# Designing a minibinder for a cupin domain

The target is an (S)-ureidoglycine aminohydrolase cupin domain-containing protein from Gammaproteobacteria.

Target sequence: MAQNIDSILNFAKLDTAIERYKLDTEKVLMGDPEQELQNHYSSDCEQFHAGVWQGDIGTWKVSYSEHEYCEILAGASKVTDKNGHSITVKTGDRFVIPAGFEGTWEVLDNCRKVYVIFESNAQ

Starting binder: SIEEIAKKYPGRELYPGPTAEQVIEQIDNSPDMKPIVERDPKTGKLYVMAAPGKSSDPYLVIRLQLLKKKLEKAKSQEEVEKLLEEAGQ

This is the structural model for those sequences.
């Protein structure tokens, strides 16, 4: 299938539905955070995804089977690994969470980010 | 067997041979949990349960919404079962 200018997706011009959800209570360590997700694009093979995420103040357990590029658009979060070491990410920060990471995500100030997600379908 | 499956996932509810509508309802009620799909080798029946995955919650939501769209378009129970087996891999 040929691609052209009409195939290019500008997030600002898309009418992507917002998915709003809360996490299973066993994952939540602090607060009662709601999350919002607009997944603007998934490749046909479903290995590549891009969109926008927003989370309310709270802390929850995370694990990543996927690689995730993140750019923080607003607010701030703190990411802590299983050894208790942390980083704080804030507006303008760009980072990658590699596959296999486990720890906690804490939203310090309502956090909004662009993501790119990759996970190979290969077993 | 069902007994072996239940031992692997204690406290989880098992559903035999679900319809597309039943799975869509589970996704809508548990958007951050992965379906686990098991086939009883004795009877060949599929059983489905929701369980935590090893993926981030946004990524589970993405995959489950993609699965939901495919289930809405499925035209046979055979197609539904293929989609569930692929999703439970």
């Amino acid at each position: 299938m040929a691609q052209n200018i009409d195939s290019i997706l500008n997030f600002a011009k898309l009418d992507t539905a917002i998915e709003r959800y809360k996490l299973d209570t066993e994952k939540v360590l602090m607060g009662d955070p709601e999350q919002e997700l607009q997944n603007h694009y998934s490749s046909d093979c479903e290995q590549f995804h891009a969109g926008v995420w927003q989370g309310d103040i709270g802390t929850w357990k995370v694990s990543y089977s996927e690689h995730e590029y993140c750019e923080i658009l607003a607010g701030a979060s703190k990411v802590t690994d299983k050894n208790g070491h942390s980083i704080t990410v804030k507006t303008g920060d760009r980072f990658v969470i590699p596959a296999g990471f486990e720890g906690t995500w804490e939203v310090l100030d309502n956090c909004r980010k662009v993501y790119v997600i990759f996970e190979s379908n290969a077993q | 067997s069902i007994e072996e499956i239940a031992k692997k996932y204690p406290g989880r509810e098992l559903y035999p041979g679900p319809t597309a509508e039943q799975v869509i309802e589970q996704i809508d009620n548990s958007p951050d949990m992965k379906p686990i799909v098991e086939r009883d080798p004795k009877t060949g029946k599929l059983y489905v349960m929701a369980a935590p995955g090893k993926s981030s919650d946004p990524y589970l939501v993405i995959r489950l919404q993609l699965l939901k769209k495919k289930l809405e378009k499925a035209k046979s129970q055979e197609e539904v079962e293929k989609l569930l087996e692929e999703a439970g891999q």

Nothing was measured in a binding experiment; every structure and outcome here is a computed prediction.

## The binder's contact loops and helix 3

Round 1 tried D32→E/K54→R/S55→N in the binder's loops. D32 had touched target L23, D24 and K27, while K54's backbone and S55 had hydrogen-bonded to the target's S63–S65 loop. The predicted interface was less stable, so the starting binder remained the parent sequence. Neither R54 nor N55 held a steady contact, and E32 only grazed target K22, suggesting that both loops had loosened.

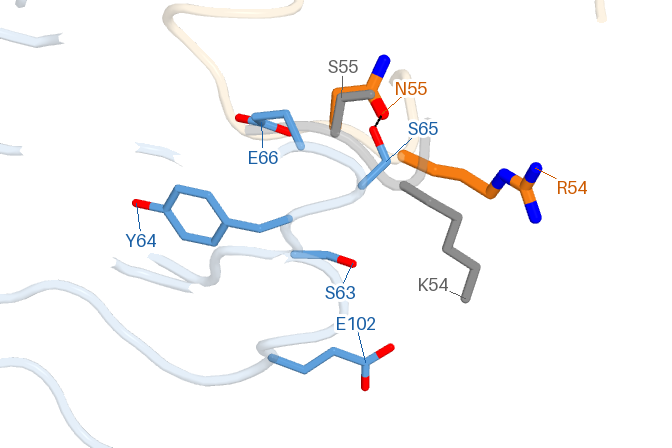
S55→N and K54→R near target S63–E66, with old side chains gray, new ones orange and target residues blue. Only one of the repeated predictions is pictured each time, with dashes for its possible hydrogen bonds; the text counts only contacts that most of the models share.

Round 2 made D32→W/D57→R/Y59→E. Besides D32's contacts, this involved D57's salt bridge to target K27 and Y59's packing against target H49, E66, I117 and E119, including a hydrogen bond to E119. Binding was predicted to be far looser. W32 and R57 found new partners, but E59 sat beside target E66 and E119, and R57 near target K113. Like charges probably repelled.

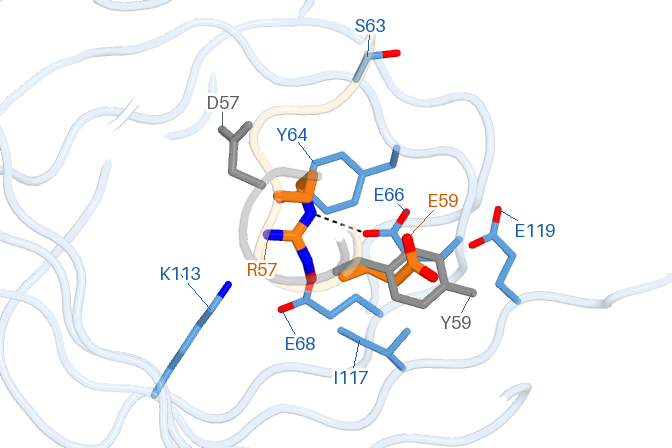
Y59→E and D57→R with target E66, E68, K113, I117 and E119.

Round 3 tested P16→A/K54→N. P16 had no steady target contact, and K54 had bonded to target S63–S65 through its backbone. The modelled binder engaged the target more readily and became the parent sequence. A16 stayed clear of the target, and N54 kept the bonds to S63 and S65 but not Y64. The contacts did not explain the gain.

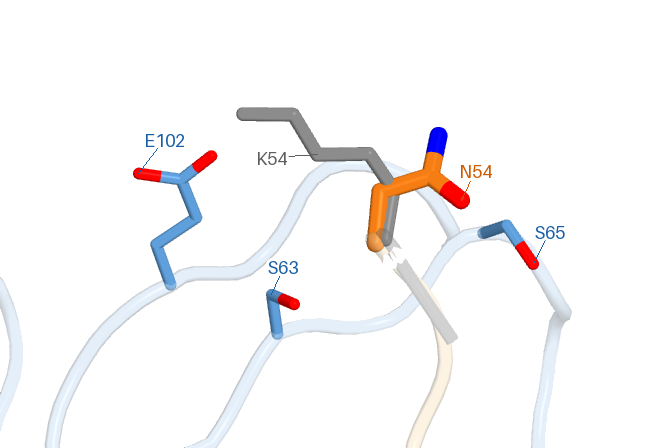
K54→N beside target S63, S65 and E102.

Round 4 replaced those backbone-bonded and aromatic residues with N54→M/Y59→R. The design was predicted to underperform the parent sequence badly. R59 formed salt bridges to target E66 and E119 but lost the packing on H49 and I117, and M54 lost the backbone bonds. Complementary charge apparently could not make up for these losses.

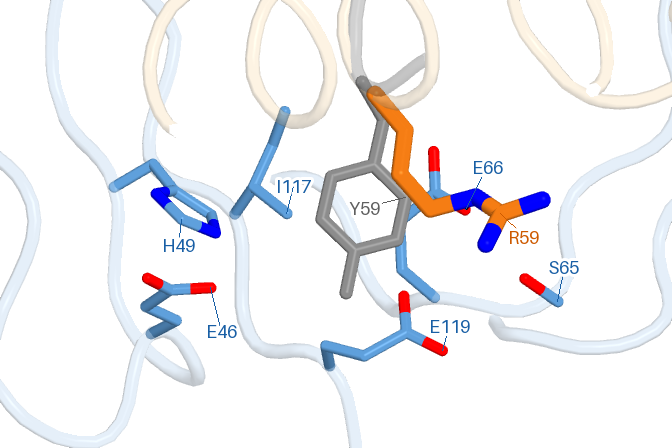
Y59→R among target H49, S65, E66, I117 and E119.

Round 5 introduced M33→A/L60→V/R63→H. M33 had rested on target D24, while L60 and R63 had brushed target K27 and E119, respectively. This was a weaker predicted hit. A33 and V60 fell out of contact. H63 hydrogen-bonded to target H49, but binder Y59 stopped packing there, so the new bond may have displaced a more useful contact.

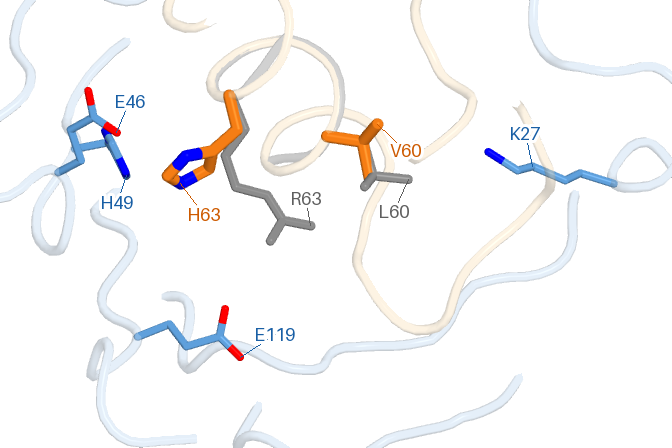
R63→H and L60→V with target K27, E46, H49 and E119.

Round 6 made Y59→T/Q65→S/L66→V along helix 3, changing the tyrosine together with Q65, which had lain against target E19, and L66, against target S42 and E46. The complex was predicted to be far less stable. No reliable binding arrangement emerged, plausibly because three shorter side chains left too little surface meeting the target.

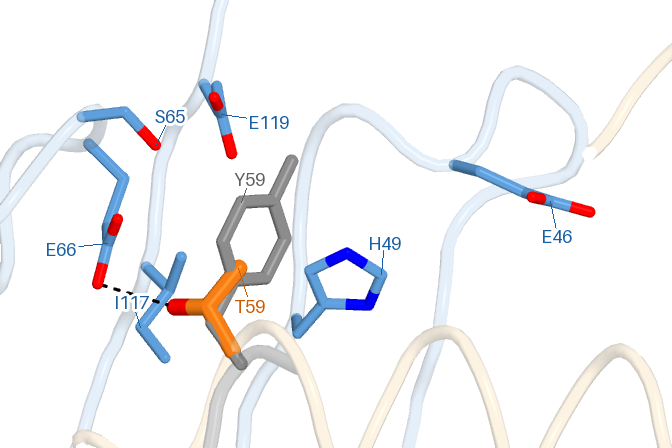
Y59→T with target H49, E66, I117 and E119.

## The scaffold behind the interface

Round 7 tried E13→K/P35→L/M49→L, at loop and strand positions without steady target contacts. Predicted binding was tighter, and all three were carried forward. The new residues made no steady contacts either. Leucine suits a strand better than proline does, so improved folding was one possibility, though no substitution was tested alone.

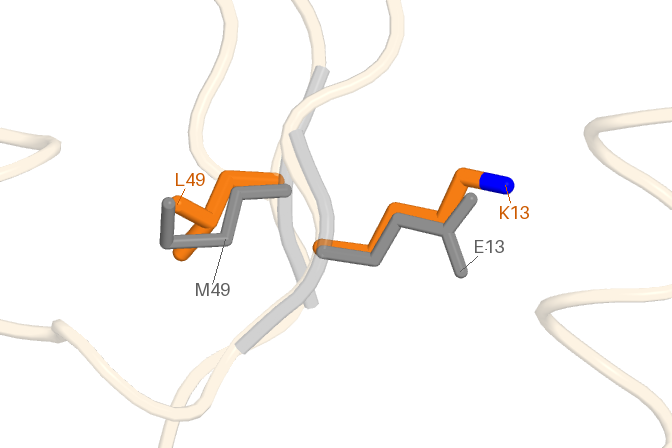
E13→K and M49→L, with no target residue close enough to draw.

Round 8 tested E3→L/G17→N/L83→A, also away from the target. The binder was predicted to bind less readily, and the parent sequence stayed. Although the new residues remained out of contact, binder D32, M33 and N54 each lost an interaction. Scaffold changes may have shifted the contact loops.

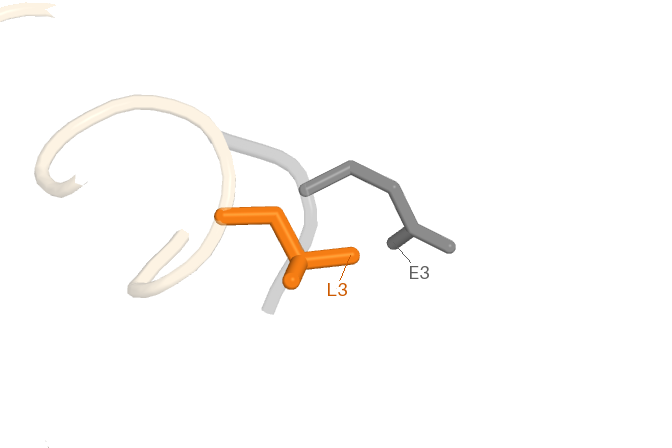
E3→L, with no target residue near enough to show.

## The 54–56 loop and the helix 3 face

Round 9 made N54→P/S55→D/L66→R. N54 and S55 had bonded to target S63 and S65, and L66 had packed against target S42 and E46. The design fell far below the parent sequence in the prediction. P54 preserved backbone bonding and R66 added a salt bridge to E46, but D55 lay close to target E66 and E119. Repulsion from that acidic patch was a plausible contributor.

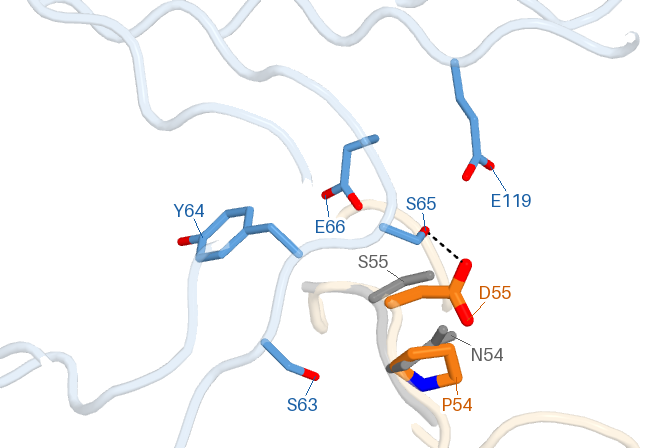
S55→D and N54→P beside target S63–E66 and E119.

Round 10 introduced Q65→M/L66→M/K70→S. Q65 and L66 had covered target E19, S42 and E46, and K70 had formed a salt bridge with E46. The result was a much weaker predicted hit. Both methionines kept the same partners, whereas S70 lost contact. The missing salt bridge was the most visible cost, although the flexible methionines might also have fitted less well.

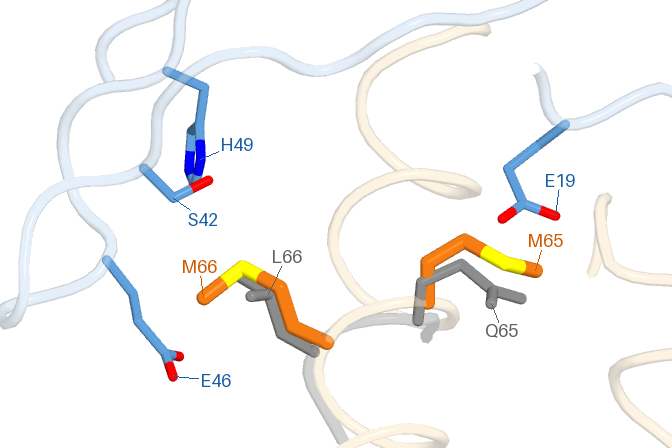
L66→M and Q65→M against target E19, S42, E46 and H49.

Round 11 tried S55→V/D57→E. S55 had hydrogen-bonded to target S65, and D57 had met target L23 and K27. The modelled interface was less stable. E57 retained both contacts, but valine has no hydroxyl: the bond to S65 disappeared, along with N54's backbone bond to it. That pointed to a need for serine's small polar group.

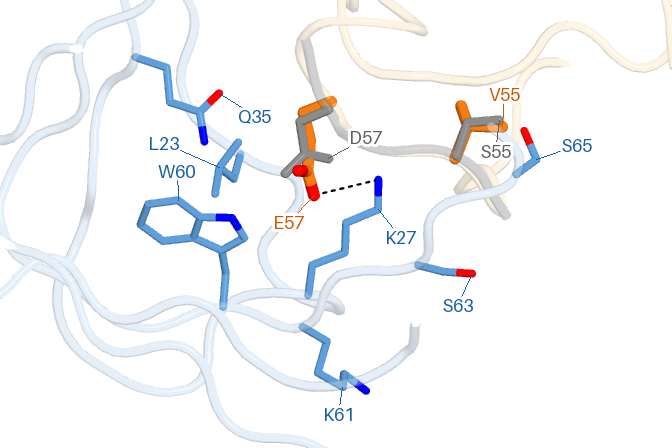
D57→E and S55→V near target L23, K27, S63 and S65.

Round 12 tested N54→F/S56→H/K70→F. Alongside N54's backbone bonds and K70's salt bridge, this involved S56, which had bonded to target S63 and E66 and packed on Y64. Predicted binding was far looser. F54 reached target K27 and K61, and H56 bonded to target Y64, E68 and K113, but the links to S65 and E66 vanished and F70 only skimmed target E46. The bulky rings probably pushed the loop out of place.

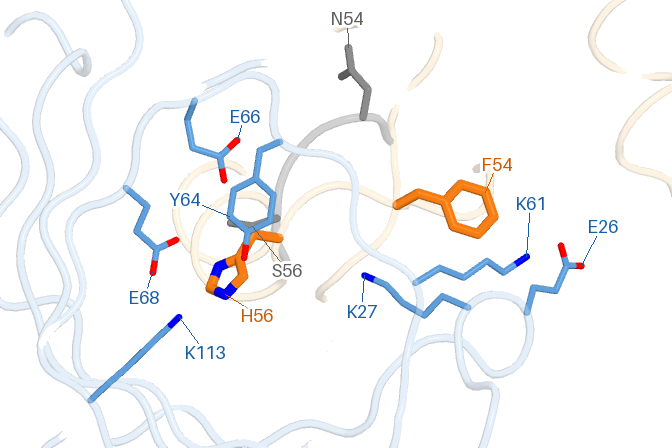
S56→H and N54→F with target K27, K61, Y64, E68 and K113.

Round 13 made Y59→Q/R63→M/L66→F. In this parent sequence, both Y59 and R63 had engaged target E119, the arginine through a salt bridge, while L66 had touched target S42 and E46. The binder was predicted to bind far less readily. Q59 kept only target E66 and I117, M63 lost contact, and F66 kept only S42. Releasing E119, H49 and E46 together likely weakened the helix's hold.

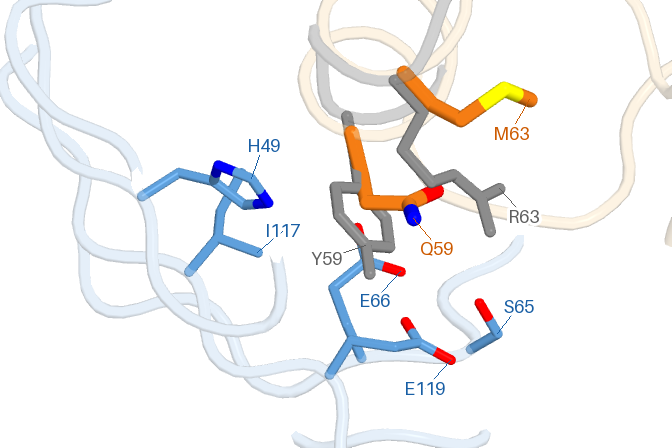
Y59→Q and R63→M near target H49, E66, I117 and E119.

## The loops facing target residues 22–27 and 63–66

Round 14 tried R12→F/S56→P. R12 had by now formed salt bridges with target D24 and E26, and S56 had bonded to target S63 and E66. The design was predicted to perform far worse. F12 lost contact, while P56 packed against the target loop without hydrogen bonds. Proline lacks both a hydroxyl and a backbone NH, so each substitution probably removed a polar anchor.

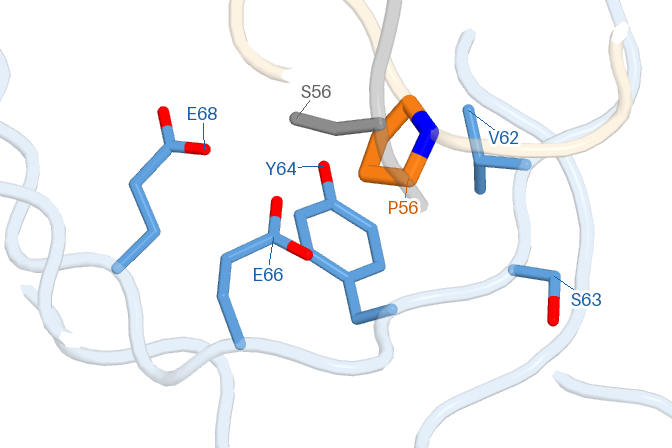
S56→P against target V62, S63, Y64, E66 and E68.

Round 15 introduced D32→Q/I36→Y/V48→A. D32 had touched target L23 and D24 and formed a salt bridge with K27; the two strand residues had no steady contacts. This was a stronger predicted hit and became the parent sequence. Q32 traded those interactions for one hydrogen bond to target K22's backbone, while Y36 and A48 stayed out of contact. The contacts alone did not explain the improvement, which could have come from the strands.

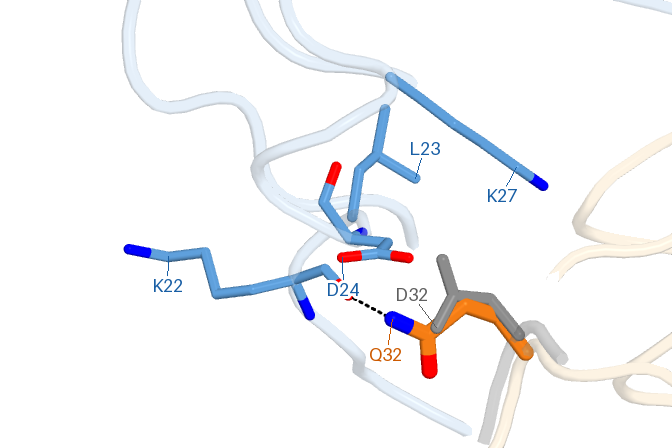
D32→Q beside target K22, L23, D24 and K27.

Round 16 made Q32→D/S55→D/I62→L. Q32 and S55 had bonded to target K22 and S65, respectively, and I62 had nestled among target L37, N39, H49 and Y115. The predicted interface was far less stable. D32 regained its earlier contacts, but D55 lost the S65 bond and L62 no longer reached L37. Poorer loop bonding and a differently branched side chain may both have contributed.

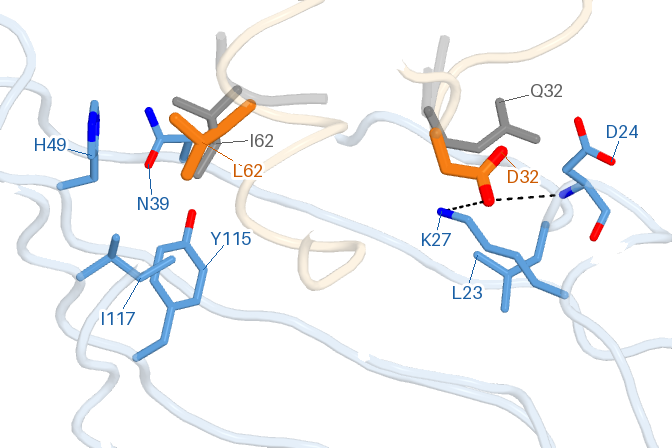
I62→L and Q32→D with target L23, D24, K27, N39, H49 and Y115.

## The whole interface

The best design came from round 15 and carried the substitutions from rounds 3, 7 and 15. It was predicted to bind far better than the starting binder, with a confidently modelled interface.

Final binder: SIEEIAKKYPGRKLYAGPTAEQVIEQIDNSPQMKLYVERDPKTGKLYALAAPGNSSDPYLVIRLQLLKKKLEKAKSQEEVEKLLEEAGQ

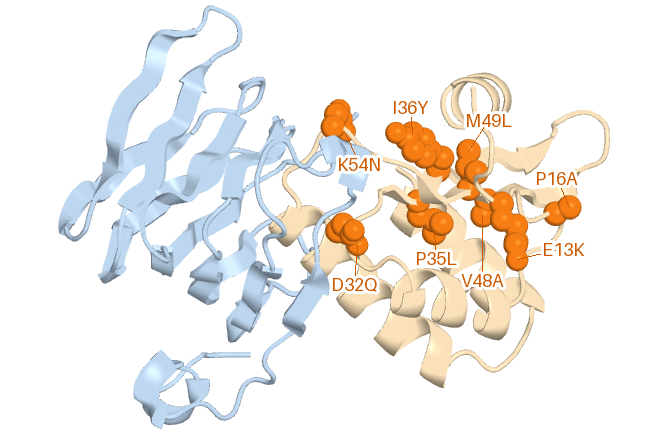
The final complex, with the target pale blue, the binder pale orange and side chains that differ from the start as orange spheres.

Because substitutions came in groups, individual preferences remain inferences. On binder helix 3, the predictions favor tyrosine at 59, packing on target H49 and I117 while bonding to E119; every design that replaced it fared far worse. They also favor isoleucine at 62, glutamine at 65, leucine at 66, an acid at 57 facing target K27, and lysine at 70 facing target E46. Binder P58 and V61, never varied, provide nonpolar packing around target L37.

In the binder's loops, the predictions favor N54, S55 and S56 bonding to target S63–E66, R12 opposite target D24 and E26, and M33 against D24. Position 32 can do without its salt bridge. They argue against acids near target E66 and E119, bulky rings in the 54–56 loop, and shortening the helix's contact residues. Every gain kept helix 3 intact and included changes away from the target, so the predictions favor preserving this binding face while exploring the scaffold behind it.